# Side-chain changes in a minibinder against a TetR family regulator

A methionine projected from a helix at the centre of the target site, with hydrophobic neighbours around it and a stretch rich in arginine and lysine nearby. The target was a TetR family transcriptional regulator from Actinomycetes, and the binder was a 65-residue miniprotein that met it mainly through its first and third helices. All structures and binding outcomes here were computed, and none was tested by experiment.

Target sequence: MSPEERRRMIVQSVLPLLVEHGSGVTTSQIARAAGIGEGTVFRVFKDKDELFATCFAEALKPDQVLDAIAVIDLEQSLDDRLVEAADALSAHLQRMGALMAVMHGSGRRPEHRHDPGDGRDRRKESMTAMREAMAELFEPERERLRLPAAQLAALFLSLLFSGRMRFDANGDEPTTMELVDVFLNGAVEAA

Starting binder: MRIMTLEEAAKEVFRLISSAAGEDPSDDAYDEFYYGDDEDDEEFLMFFKFYFLFFYKVYLKEANQ

Predicted starting complex, target first:
Amino acid sequence: MSPEERRRMIVQSVLPLLVEHGSGVTTSQIARAAGIGEGTVFRVFKDKDELFATCFAEALKPDQVLDAIAVIDLEQSLDDRLVEAADALSAHLQRMGALMAVMHGSGRRPEHRHDPGDGRDRRKESMTAMREAMAELFEPERERLRLPAAQLAALFLSLLFSGRMRFDANGDEPTTMELVDVFLNGAVEAA
Amino acid sequence: MRIMTLEEAAKEVFRLISSAAGEDPSDDAYDEFYYGDDEDDEEFLMFFKFYFLFFYKVYLKEANQ
Repeated sequence: MSPEERRRMIVQSVLPLLVEHGSGVTTSQIARAAGIGEGTVFRVFKDKDELFATCFAEALKPDQVLDAIAVIDLEQSLDDRLVEAADALSAHLQRMGALMAVMHGSGRRPEHRHDPGDGRDRRKESMTAMREAMAELFEPERERLRLPAAQLAALFLSLLFSGRMRFDANGDEPTTMELVDVFLNGAVEAA
Repeated sequence: MRIMTLEEAAKEVFRLISSAAGEDPSDDAYDEFYYGDDEDDEEFLMFFKFYFLFFYKVYLKEANQ
């Protein structure tokens, strides 16, 4: 196993622990989850802060949410496909919030400078990939869509995030299923 | 101990994301990103706003413990 493969394996084992336990995760828990000794963890990572920063950088990649959307079974109803995708996106946002709280508490402050254009290109690529993955969920109904699938995907993403994630939610908001139902009654032509 | 404001939380999230991506984490870069007119950033700005809102919810919960 290459050093990079070992780092990645440790990171993937640790990510769920960070989401569940926050900064309280111990090196013993990390070692146990990765199936290795504590000494081996610190041969791979300088300290817990480097490990957490690496976990955070890995979690920022859209890969996991894109994979979750890509495996959605297109044989099920469009309603169910969109609910599943919305739930995957919501879970991603919640994980990122928890990980950012861990990173904030660690006090780590990396200084790193790149060409300003590179980061924007990567973000644009990630957003394009997300929009395309969402648009594929509409493909079985392509002939019945009232707007192009790409436009419906963009509208759905905007609607999903516009008001559902407020600090002061009081239980008045529609469930994911209710929101999908209302959206689809406008998005799909009646037979 | 003082609780961060929403704007301080947004800057913290920008710093964390930018640092992890190897990008400029400065307040000047934040101002250009958050208050700029680049249409190409609009969709990511939407996700960014939810990133800091979820961060702040966790932060406040932990601060109350």

In the starting model, binder Val13, Leu16, Ile17, Tyr51 and Phe55 surrounded that methionine, target Met100. Each variant was made from the working design, the best so far, and compared with it.

## Glu12Ala + Leu53Met

Relative to the start, Glu12Ala + Leu53Met greatly weakened the predicted association and was dropped. Binder Glu12 had hydrogen-bonded to target His104, and binder Leu53 had rested against target Phe167. The variant could not be placed reliably on the target. Alanine cannot make that hydrogen bond, a plausible cause, but neither mutation was tested alone.

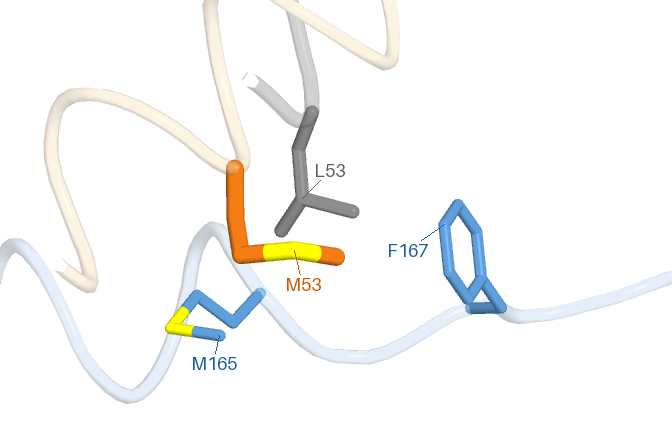
Leu53Met beside target Met165 and Phe167, with the old side chain gray, the new one orange and target residues blue. Here and below, any dashes link polar atoms that lie close in one sampled model; the text counts only contacts that most of the models share.

## Phe52Thr

With Phe52Thr, predicted affinity rose sharply, and this became the working design. Neither side chain at this third-helix position made steady contact with the target, so the contacts did not explain the gain. Removing a ring from so aromatic a helix may have changed how the binder itself packed.

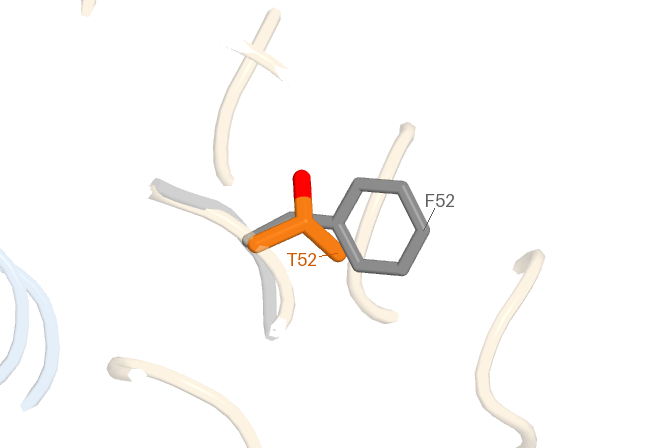
Phe52Thr, with no target residue near enough to draw.

## Glu43Asp + Phe50Gln

Glu43Asp + Phe50Gln sent predicted binding far below that of the working design. Binder Glu43 had formed a salt bridge with target Arg131, while binder Phe50 had lain among target Leu93, Phe161, Arg164 and Met165. With the acid shortened and the ring replaced by a polar amide, no convincing complex emerged.

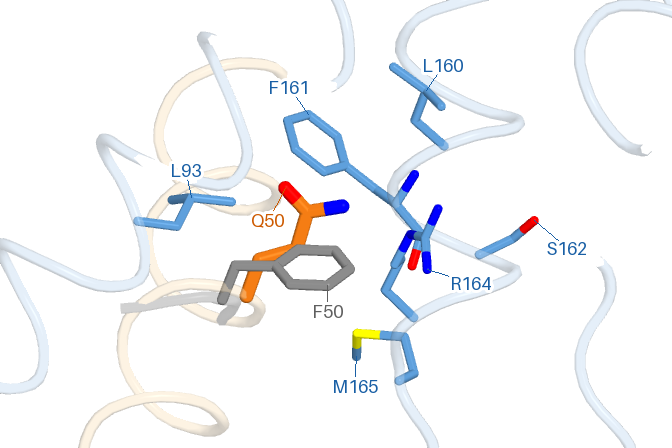
Phe50Gln from the double variant, overlaid on the earlier pose, near target Leu93, Phe161, Arg164 and Met165.

## Phe50Gln

Phe50Gln alone greatly weakened the modelled association and was set aside. Again the binder had no dependable placement, so this mutation was enough to account for the preceding loss. In this background, glutamine apparently could not replace the ring's hydrophobic packing.

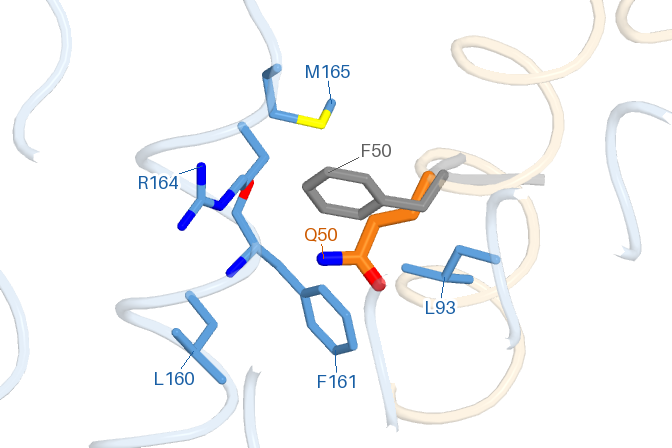
Phe50Gln overlaid on the earlier pose, beside target Leu93, Leu160, Phe161, Arg164 and Met165.

## Ser19Met

When the binder carried Ser19Met, predicted affinity held steady, and serine stayed. In the first helix, serine had touched target Pro110, and methionine reached target Arg109 as well. Extra nonpolar contact with this loop seemed to be worth little.

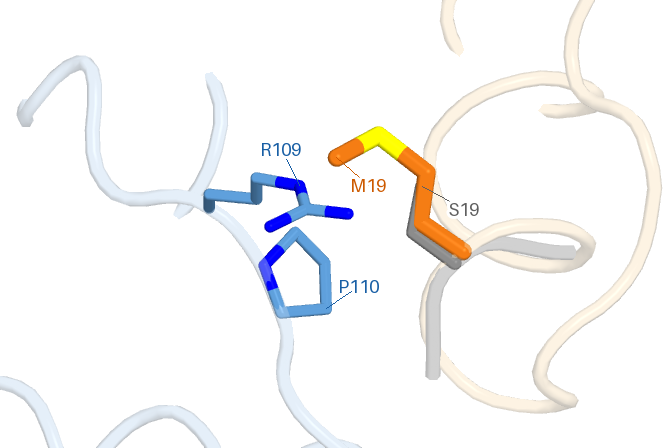
Ser19Met beside target Arg109 and Pro110.

## Asp40Asn + Leu53Tyr

Asp40Asn + Leu53Tyr left predicted binding flat and was not kept. Asparagine gave up the salt bridge to target Lys124. Tyrosine retained leucine's contacts with target Met165 and Phe167 and hydrogen-bonded to the backbone of target Arg164, while binder Met46 and Phe47 lost touch with target Phe161. Gains and losses may have cancelled, or each may have been small.

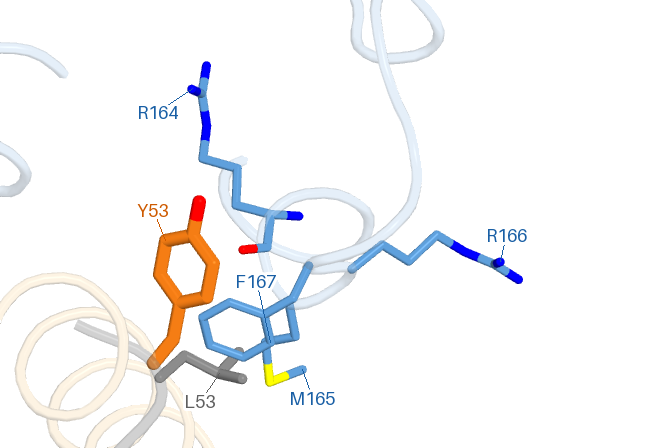
Leu53Tyr alongside target Arg164, Met165, Arg166 and Phe167.

## Glu43Asp

Glu43Asp did not appreciably alter the predicted association, so glutamate remained. Aspartate still paired with target Arg131 and touched target Met127, losing only the packing against the arginine. Either length of acid appeared to serve.

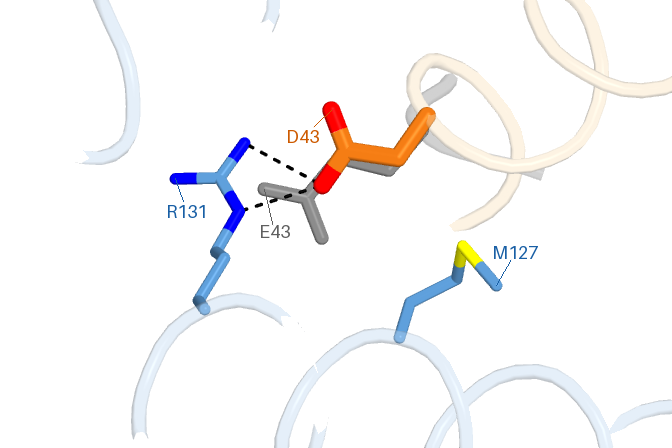
Glu43Asp with target Met127 and Arg131.

## Asp40Thr + Tyr59Thr

With Asp40Thr + Tyr59Thr, expected affinity fell steeply. Binder Thr40 lost the salt bridge to target Lys124, and binder Thr59 lacked even tyrosine's glancing contact with target His104. The same bridge had been lost without net cost in the Asp40Asn variant, so contacts explained this poorly. Threonine is β-branched, and adding two may have destabilised the third helix.

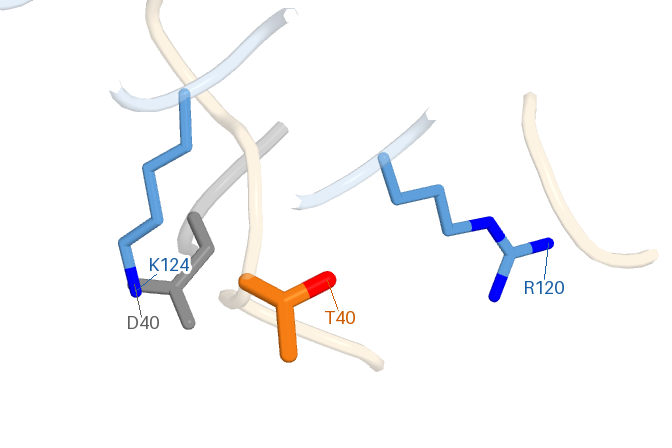
Asp40Thr near target Arg120 and Lys124.

## Phe55Trp

Phe55Trp brought computed binding far down. The binder's phenylalanine had fitted against target Met100, Ala101 and His104, and with tryptophan the docking became uncertain. The larger indole was probably too bulky to lie so close to the target helix.

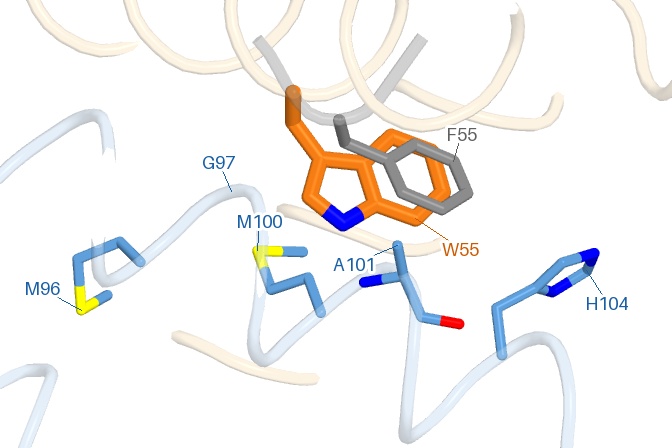
Phe55Trp beside target Met96, Gly97, Met100, Ala101 and His104.

## Leu53Trp + Val58Phe

Relative to the working design, Leu53Trp + Val58Phe weakened the predicted association. Tryptophan exchanged target Phe167 for Arg164, and phenylalanine lost valine's contact with target Ala101. Distant contacts changed too, including loss of the salt bridge from binder Glu23 to target Arg123, which suggested that the added bulk had shifted the binder.

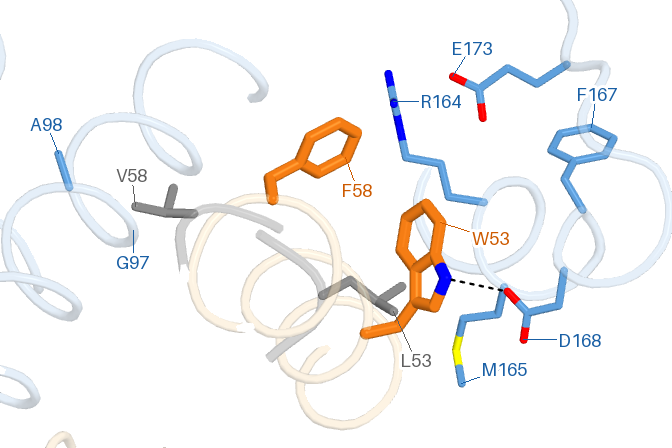
Leu53Trp + Val58Phe with target residues including Gly97, Ala98, Arg164, Met165 and Phe167.

## Gly22Leu

With Gly22Leu, modelled affinity dropped sharply. This glycine, in the loop after the binder's first helix, had only grazed target His112, and leucine merely brushed target Glu111 and Arg113. Elsewhere, binder Phe33 gained contact with target Arg123 and binder Glu43 lost target Met127. Glycine may have allowed a backbone turn that leucine could not easily adopt.

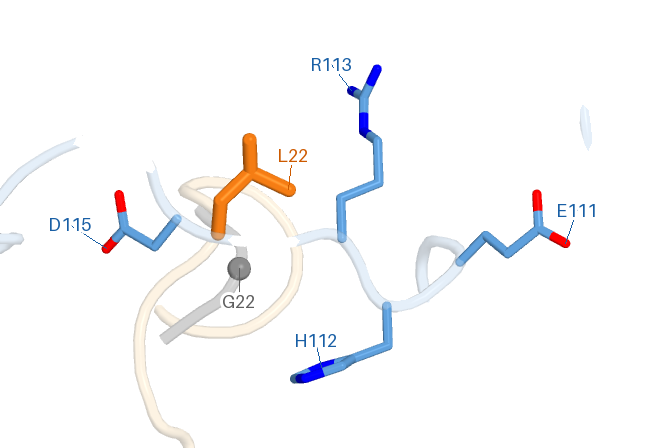
Gly22Leu near target Glu111, His112, Arg113 and Asp115.

## Phe55Leu + Tyr56Ser

Phe55Leu + Tyr56Ser put predicted binding far below the working design's. The pair removed the binder rings that had met target Met100, Ala101 and His104 on one side and Phe167 on the other, leaving no trustworthy bound arrangement. Lost aromatic packing was a likely cause, though it could not be assigned to either mutation.

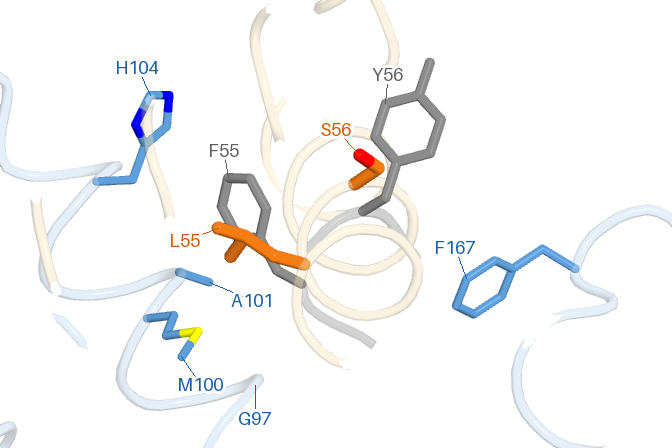
Phe55Leu + Tyr56Ser with target Gly97, Met100, Ala101, His104 and Phe167.

## Ser19Glu + Ala21Glu

Ser19Glu + Ala21Glu strengthened the predicted association, and both joined Phe52Thr in the working design. Binder Glu19 kept the contact with target Pro110. Where alanine had made no lasting contact, binder Glu21 formed a salt bridge with target Arg123 and a backbone hydrogen bond with target Arg122, while binder Glu23 gave up its own bridge to Arg123. More negative charge plausibly suited this basic stretch, although the two mutations were not separated.

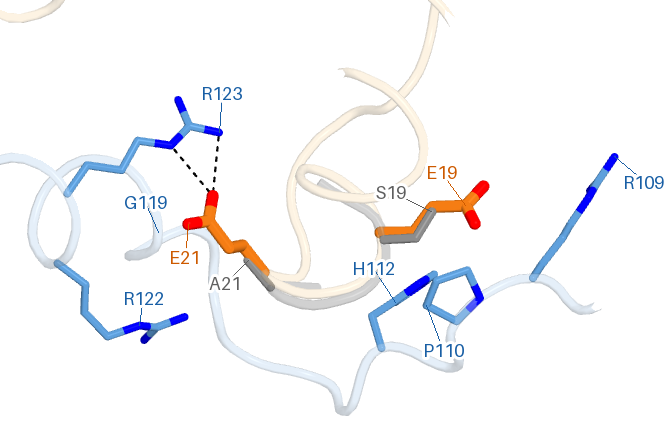
Ser19Glu + Ala21Glu near target Arg109, Pro110, Arg122 and Arg123.

## Phe50Gln + Phe54Tyr

When the binder carried Phe50Gln + Phe54Tyr, predicted affinity rose, and both were kept. Glutamine still lay against target Leu93 and Phe161 but no longer reached Met165. Tyrosine preserved the packing on target Leu93 and Gln94, and binder Glu21 gained contact with target Leu60.

These contacts did not explain why Phe50Gln, so costly earlier, was now accommodated. Binder Tyr54, one helical turn away, may have compensated, or the newly added glutamates may have steadied the complex.

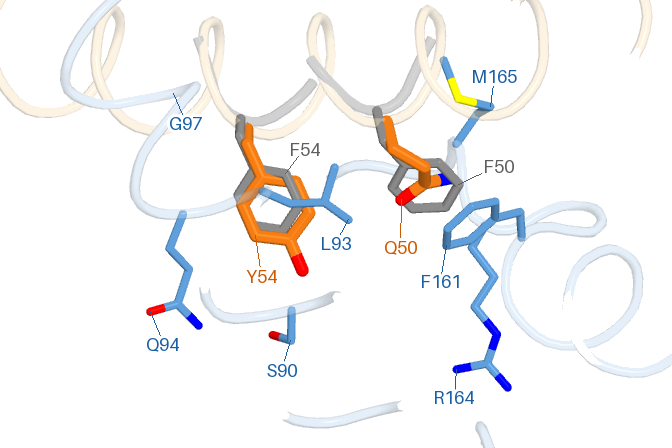
Phe50Gln + Phe54Tyr among target Ser90, Leu93, Gln94, Phe161 and Met165.

## Asp40Glu

Asp40Glu left computed binding level, and aspartate stayed. The longer acid kept the salt bridge to target Lys124, whose flexible side chain could presumably meet either one. Binder Glu21 lost its contact with target Leu60 at no evident cost.

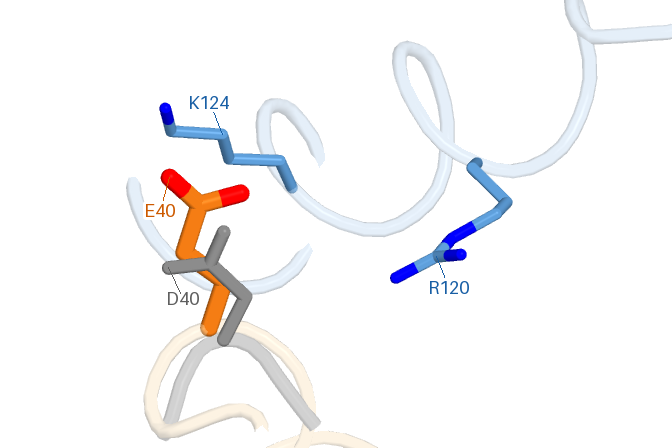
Asp40Glu beside target Arg120 and Lys124.

## Phe44Asp + Leu53Asn

Phe44Asp + Leu53Asn greatly weakened the modelled association. Binder Phe44 had lain across target Arg123 and Met127, whereas binder Leu53 by now only skimmed target Arg164 and Met165. No reliable complex was obtained. Loss of the ring seemed the likelier cause, but both new residues are also poor helix formers.

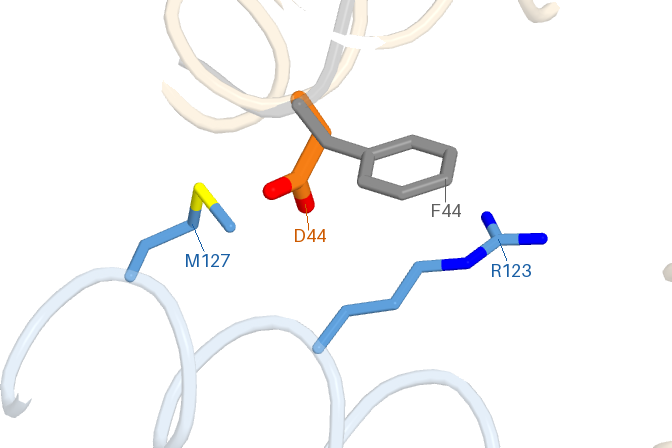
Phe44Asp overlaid on the earlier pose, with target Arg123 and Met127.

## Val13Glu

With Val13Glu, predicted affinity fell steeply. Valine in the binder's first helix had sat against target Met100, and the variant found no well-defined position on the target. Burying a carboxylate in that hydrophobic cluster was probably too costly.

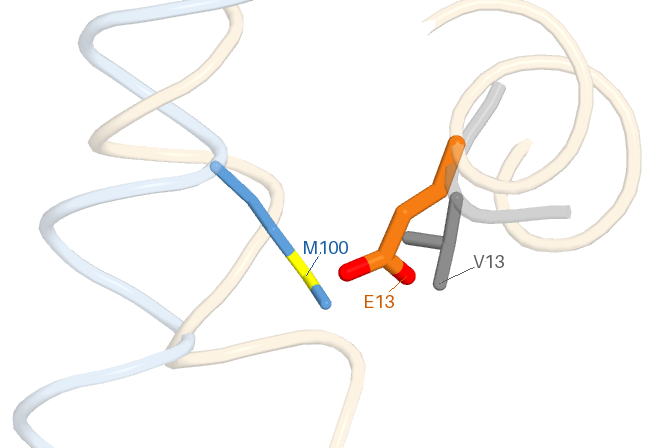
Val13Glu overlaid on the earlier pose, next to target Met100.

## The final design and what the target wants

The best design overall carried Ser19Glu + Ala21Glu + Phe50Gln + Phe52Thr + Phe54Tyr. Its interface was confidently modelled, and its predicted binding was far better than the start's.

Final binder: MRIMTLEEAAKEVFRLISEAEGEDPSDDAYDEFYYGDDEDDEEFLMFFKQYTLYFYKVYLKEANQ

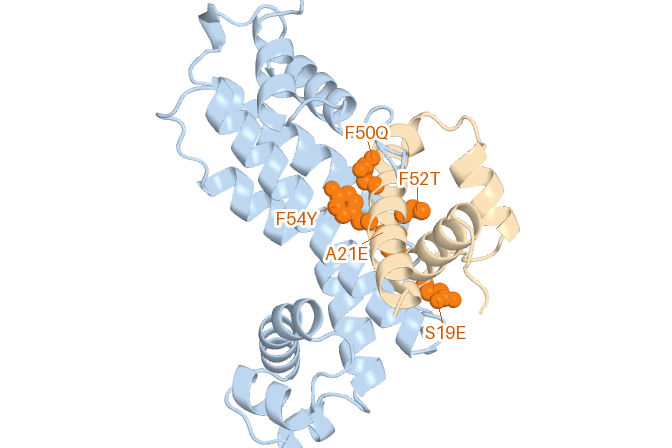
The final complex, with the target pale blue, the binder pale orange and side chains that differ from the start as orange spheres.

The predictions favored a hydrophobic centre, with binder Val13, Leu16, Ile17, Tyr51 and Phe55 around target Met100. Binder Phe44, Phe47 and Tyr54 extended the aromatic packing over target Met127, Phe161 and Leu93, while binder Glu12 and Tyr51 hydrogen-bonded to target His104 and His92, respectively. Of these binder positions, only 13 and 55 were probed singly.

Around that centre the models favored acids, pairing binder Glu19 with target Arg109, Glu21 with Arg123, Asp38 and Asp41 with Arg120, Asp40 with Lys124, and Glu43 with Arg131. Either acid served at binder positions 40 and 43. Away from the interface, threonine was much preferred to phenylalanine at 52.

The predictions argued against an acid at binder position 13, tryptophan at 55 and leucine in place of Gly22. Paired mutations cautioned, less specifically, against removing the rings at 44, 55, 56 or 59 and against adding bulk at 58. Glutamine at 50 was favored only in the company of Tyr54, Glu19 and Glu21, so without them phenylalanine was the safer choice.